Designing a minibinder against a helix-turn-helix protein

The target is a helix-turn-helix type 11 domain-containing protein from Staphylococcaceae, possibly a single domain of it: MNRSHRLLSIYTRLLKRKELDKLELSTEFKVSERTIIRDIQEIRNYFYDNDEWIEKKEIYYDYVNCKYSIKNGREINF

The starting binder has 87 residues: DKKLSEKKVKEFLTNIKLHQILLSDFVNENASSSSISSSAKKQLRKFLDFYNSLVDKYSKKSASAKVPKKDVKAAGKFLDELASLID

Modelled complex:
Amino acid sequence: MNRSHRLLSIYTRLLKRKELDKLELSTEFKVSERTIIRDIQEIRNYFYDNDEWIEKKEIYYDYVNCKYSIKNGREINF
Amino acid sequence: DKKLSEKKVKEFLTNIKLHQILLSDFVNENASSSSISSSAKKQLRKFLDFYNSLVDKYSKKSASAKVPKKDVKAAGKFLDELASLID
């Protein structure tokens, strides 16, 4: 699974209101946890690089459960 | 009554714009991949065309533009279908 596949998969799962475990992603995608951290940061950078009419999204990390999520995913209706 | 609030319009536009960017990168980088079937590649191109059309439709509108709930629902359906194709 290459970088663009990982980024699309991670973001699509986050939009579906999933909590994503960092180690499980690392194991599934066969990359280091550091690579997963970098992938998340690249998605955050896409949020920051959009123009001002696009509301920024926050990807949060739960340090206790080691999970990524878009905070309060129920605020985003797809 | 079939329209979204300004806040929900902004959320919708953000979601479709970022998702369109990531989908475009994926389709372009994996166009020759043997791990993705020809049928799946064709369906992914249709999803990209759909997102491109939504971005074009709404990119020239003000932040207060109204988005029909039918467009939001269609994007949600494609999100579900896309998830099964790439996972």

The binder's first helix lies along a largely nonpolar surface that includes the target's Leu8, Tyr11, Leu15, Tyr46 and Phe47. Its third helix runs from the target's Phe78, past Lys16, to His5. All structures and binding outcomes here come from computation, not measurement. Each step is compared with the working design, the best one so far.

The first step, A75V, is predicted to be helpful. Ala75 in the binder's third helix already rests against the target's Phe78, and valine keeps that contact. Its two extra methyl groups probably cover the aromatic ring more fully. Val75 enters the working design.

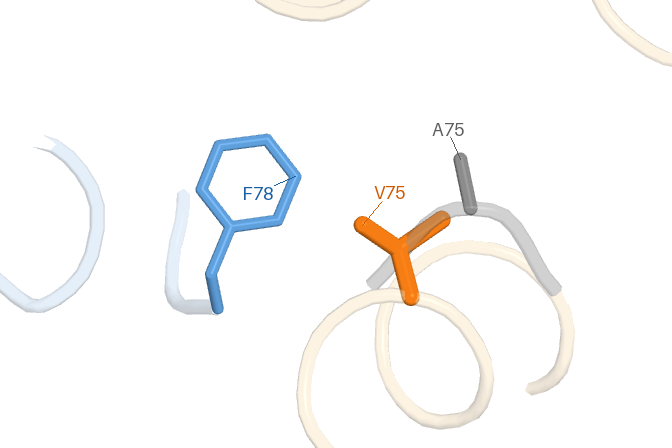
A75V beside the target's Phe78, with the old side chain in gray, the new one in orange and the target in blue. Here and below, any dashes link polar atoms that lie close in one sampled model; the text counts only contacts that most of the models share.

Making N15F and I86L together is predicted to be helpful. In the binder's first helix, Asn15 touches the target's Leu15 and Phe78 and hydrogen bonds to Lys57. Phenylalanine gives up that bond but adds the target's Ile70, Arg74 and Ile76, while its backbone bonds to the target's Tyr11. A large ring suits such a mostly hydrophobic hollow. At the end of the third helix, Leu86 keeps isoleucine's contacts and adds packing against the target's His5. Both replacements are carried forward, though their shares of the gain cannot be separated.

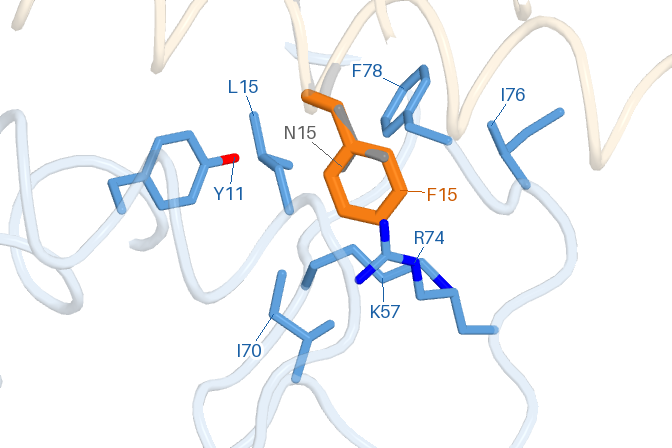
N15F among the target's Tyr11, Leu15, Lys57, Ile70, Arg74, Ile76 and Phe78.

The pair K17A and L82S is predicted to be harmful. The binder's Lys17 only grazes the target's Glu52, and alanine makes no lasting contact. The binder's Leu82 lies against the target's Leu8, whereas the small, polar serine merely brushes Thr12. Losing that hydrophobic contact is a plausible cost, but either replacement could contribute. Neither is kept.

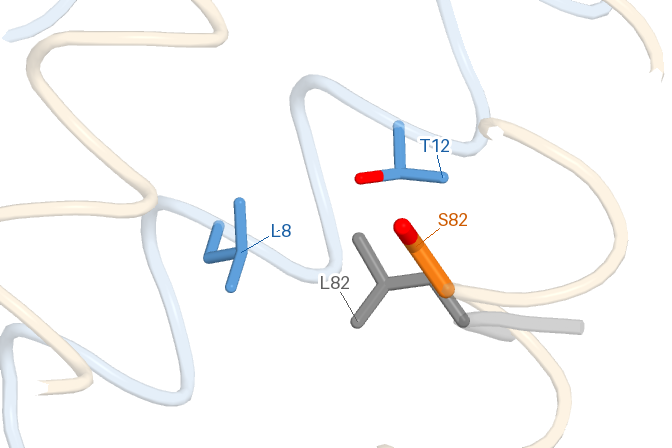
L82S with the target's Leu8 and Thr12.

Next, H19S with D80K is predicted to be very harmful. The binder's His19 packs against the target's Tyr11 and Leu15 and hydrogen bonds to Thr12. Serine bonds to the target's Tyr11 instead, but is too small to preserve the packing. The binder's Asp80 forms a salt bridge with the target's Lys16, which a positively charged lysine cannot replace. Both losses may matter, and the pair is dropped.

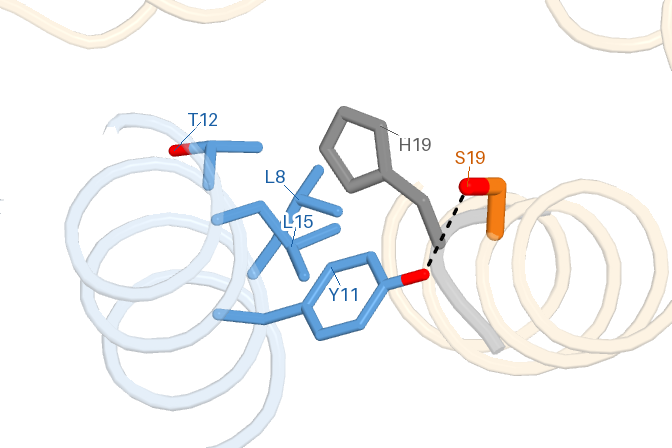
H19S with the target's Leu8, Tyr11, Thr12 and Leu15.

Combining E29D and L79Y is predicted to be strongly harmful. At binder position 29, the shorter aspartate still touches and hydrogen bonds to the target's Ser4. The binder's Leu79 sits among the target's Thr12, Leu15, Lys16 and Phe78. Tyrosine gains a bond to the Lys16 backbone but loses Thr12 and Phe78, suggesting that its flat ring fits poorly, although this step cannot clear the aspartate. The working design is unchanged.

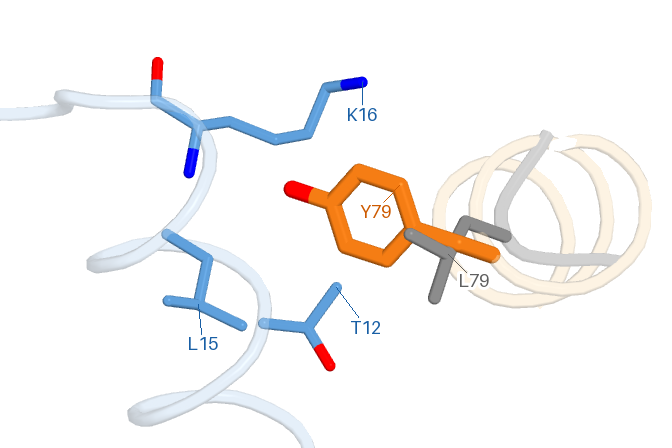
L79Y with the target's Thr12, Leu15 and Lys16, the old binder laid onto the new pose.

V72I is predicted to be harmful. Val72, in the binder's third helix, contacts the target's Phe78, and isoleucine reaches Ile76 as well. However, the binder's Lys8 loses its hold on the target's Glu75 and Ile76. The extra methyl group may disturb how this target loop meets the binder, so valine stays.

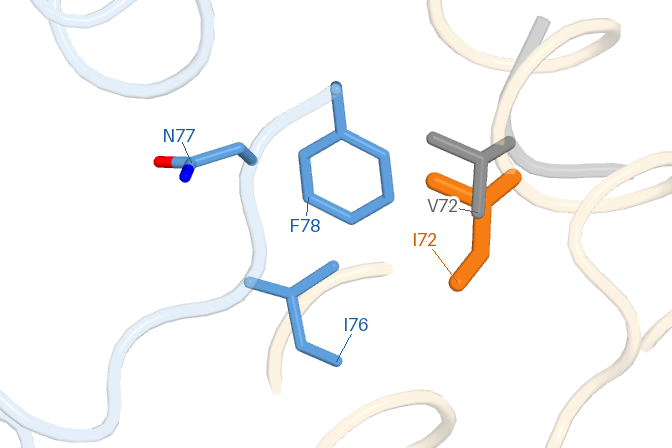
V72I with the target's Ile76, Asn77 and Phe78.

The replacement L18I is predicted to be helpful. In the binder's first helix, both isomers nestle against the target's Tyr11, Tyr46 and Phe47. Isoleucine branches closer to the backbone and may fit this aromatic cluster better, but the contacts alone do not explain the gain. Ile18 joins the working design.

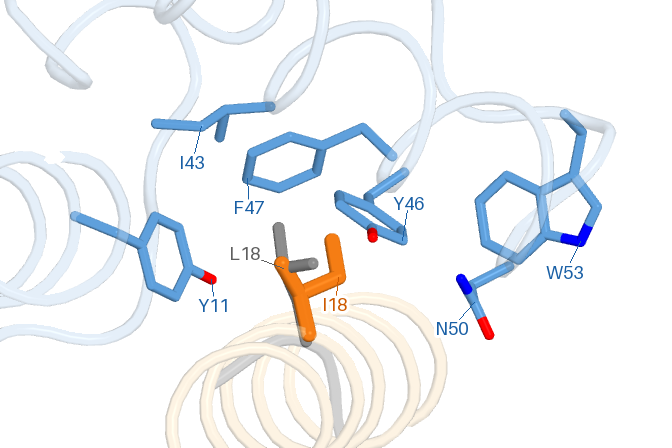
L18I with the target's Tyr11, Ile43, Tyr46, Phe47, Asn50 and Trp53.

Together, E11Y and D80V are predicted to be harmful. The binder's Glu11 lies along the target's loop from Arg74 to Ile76 and hydrogen bonds to the backbone of Glu75 and Ile76. Tyrosine in its place touches the target's Ile54, Asn72 and Ile76 but makes neither bond. Valine at binder position 80 cannot form the salt bridge to the target's Lys16. Trading polar anchors for nonpolar surface seems a poor exchange, and both replacements are discarded.

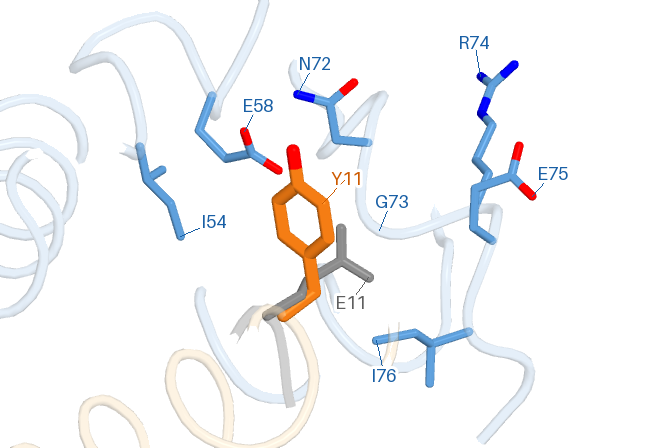
E11Y with the target's Ile54, Asn72, Arg74, Glu75 and Ile76.

L86V is predicted to be very harmful. The binder's Leu86 packs against the target's His5, Leu8 and Ser9, and its backbone bonds to His5. Valine keeps all of this except the His5 packing, presumably because it is shorter. Contacts also shift at the far end of the interface, so that local loss may not be the whole explanation. Leucine remains.

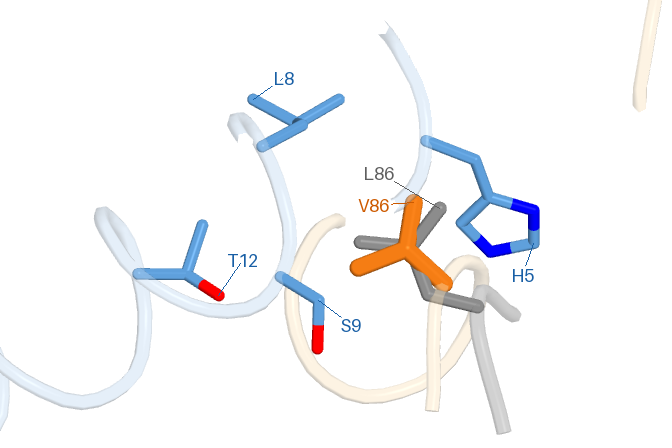
L86V with the target's His5, Leu8, Ser9 and Thr12.

The step combining I21L and A83R is predicted to be strongly harmful. Either isomer at binder position 21 contacts the target's Tyr46. The binder's Ala83 scarcely reaches the target's Thr12, while arginine hydrogen bonds to Ser9 and Thr12 but comes close to the target's Arg13. Repulsion between the two positive charges may outweigh the new bonds, though Leu21 could also be responsible. Neither replacement is adopted.

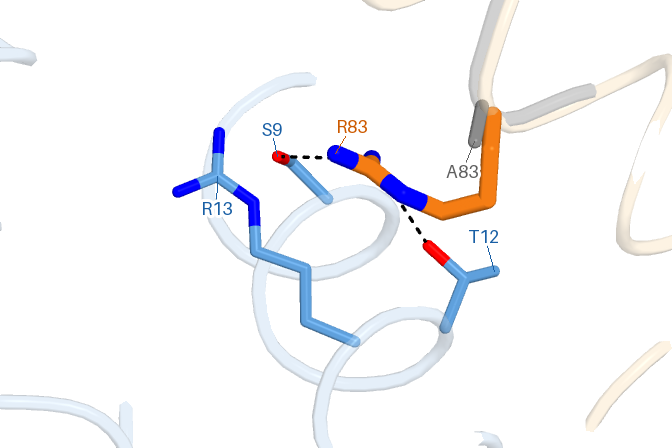
A83R with the target's Ser9, Thr12 and Arg13.

On its own, L79V is predicted to be harmful. Of leucine's four target partners, valine keeps Leu15 and Lys16 and loses Thr12 and Phe78. Tyrosine lost the same two earlier, which suggests that spanning this patch depends on leucine's shape as well as its size. The binder retains Leu79.

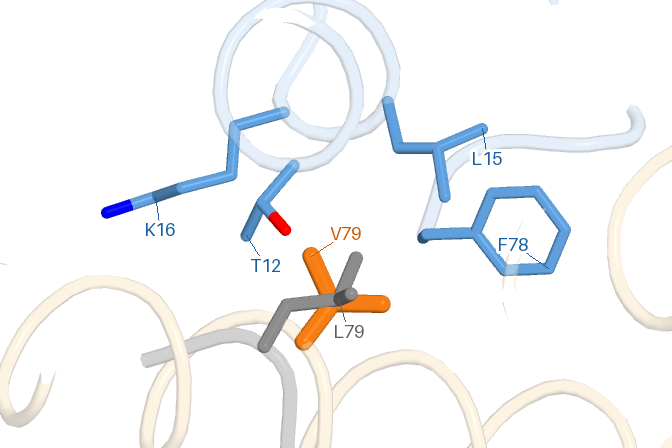
L79V with the target's Thr12, Leu15, Lys16 and Phe78.

Pairing K8M with L79Y is predicted to be harmful. At binder position 8, methionine lies against the target's Glu75 and Ile76 as lysine does, but without a positive charge beside the glutamate. This time the binder's Tyr79 touches the target's Thr12 and Lys16 and misses Leu15 and Phe78. Every substitute for Leu79 so far loses Phe78, a plausible common cause, although methionine may contribute here. The pair is set aside.

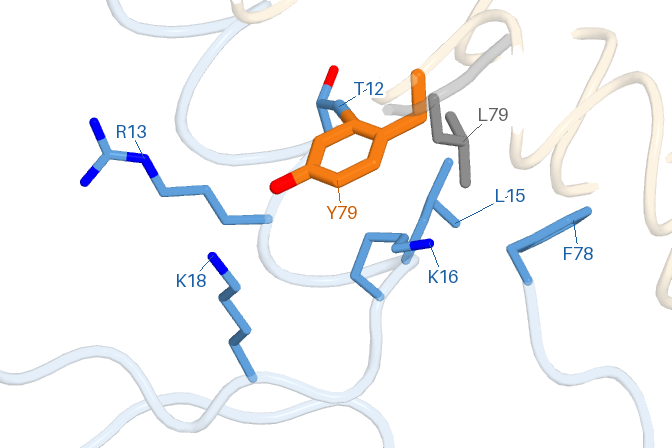
L79Y with the target's Thr12, Arg13, Leu15, Lys16, Lys18 and Phe78.

I21V together with D80K is predicted to be very harmful. The binder's Val21 still meets the target's Tyr46, with one carbon fewer. Its Lys80 only grazes the target's Lys16, and the salt bridge is gone. All three designs lacking Asp80 fare worse, and the two with lysine much worse. This points to a preference for negative charge, although position 80 is never changed alone. The working design stands.

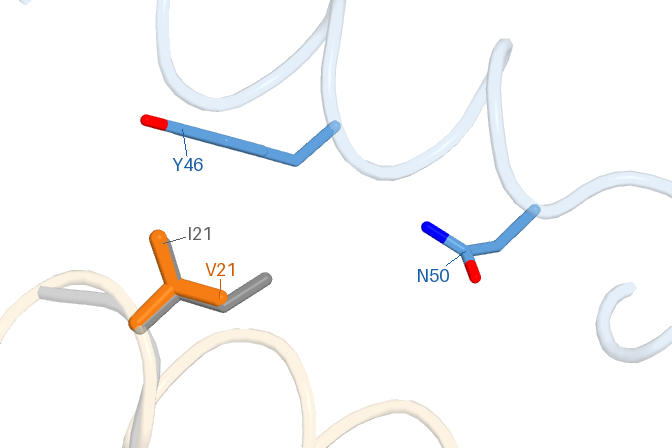
I21V with the target's Tyr46 and Asn50.

L86K is predicted to be harmful. Leucine's contacts with the target's His5, Leu8 and Ser9 all disappear, including the backbone hydrogen bond. A charged, flexible side chain probably prefers water to this patch, and lysine is not kept.

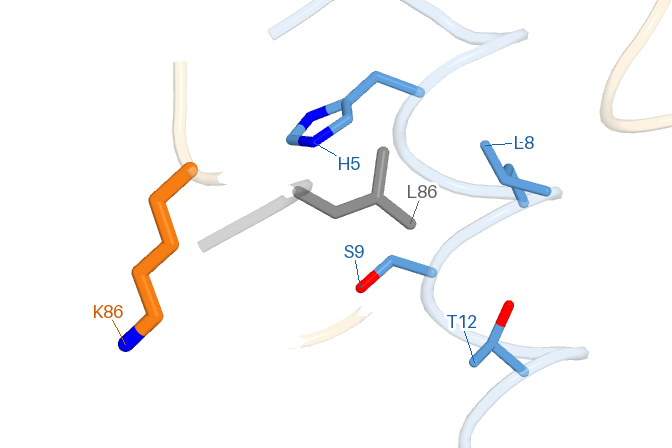
L86K with the target's His5, Leu8, Ser9 and Thr12.

L86Q is predicted to be harmful. Glutamine reaches the target's His5 and Ser9, but loses Leu8 and the backbone bond, so leucine stays. Among the residues tried here, only leucine packs against all three partners, which may explain its advantage. The contacts do not explain why valine fares worse than either polar residue.

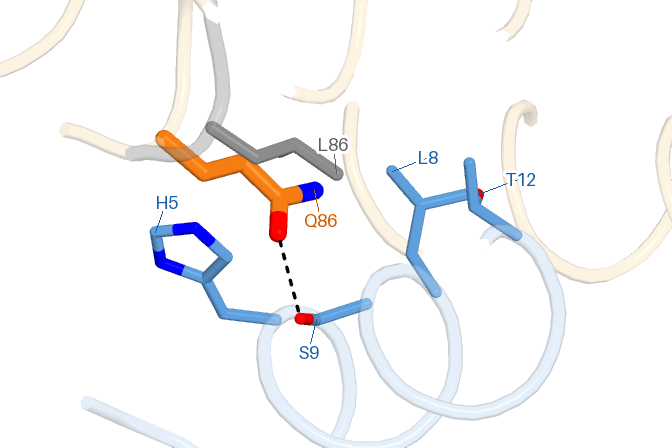
L86Q with the target's His5, Leu8, Ser9 and Thr12.

G76L is predicted to be harmful. Gly76, in the binder's third helix, lies just within reach of the target's Lys16 and Phe78. Leucine packs against Phe78, but the binder's Leu4 and Lys7 lose their contacts with the target's Glu75, including a salt bridge. As with V72I, added bulk may displace the target's loop. Glycine is retained.

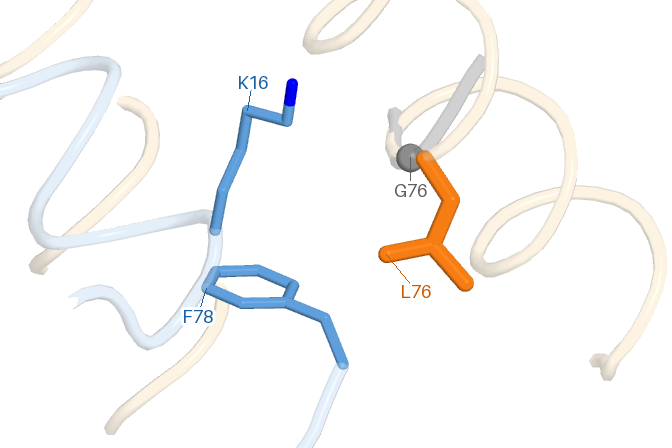
G76L with the target's Lys16 and Phe78.

The best design carries N15F, L18I, A75V and I86L. It is predicted to bind far better than the starting design, with a confidently modelled interface: DKKLSEKKVKEFLTFIKIHQILLSDFVNENASSSSISSSAKKQLRKFLDFYNSLVDKYSKKSASAKVPKKDVKAVGKFLDELASLLD

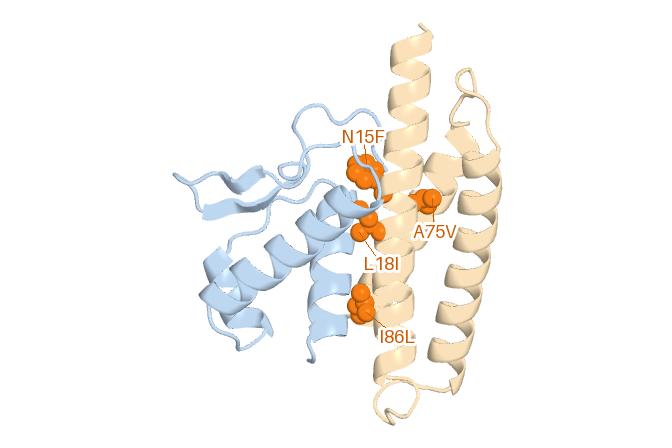
The final complex, with the target in pale blue, the binder in pale orange and the side chains that differ from the start as orange spheres.

For this target, the predictions favor closely fitted hydrophobic side chains. On the binder's first helix, these are phenylalanine at 15, beside the target's Leu15, Ile76 and Phe78, and isoleucine at 18, against its Tyr11, Tyr46 and Phe47. The binder's Leu22 and Phe26 continue this surface over the target's Leu8, though neither is varied. On the third helix, the predictions favor valines at 72 and 75 against the target's Phe78, and leucines at 79, 86 and probably 82 along the target's first helix.

With less certainty, because they are changed only in pairs, the predictions also favor three polar binder residues: Glu11 bonding to the target's loop backbone, His19 bonding to its Thr12, and Asp80 pairing with its Lys16. They argue against extra bulk at binder positions 72 and 76, shorter or polar substitutes for Leu86, valine or tyrosine at 79, and probably positive charge facing the target's Arg13 or Lys16.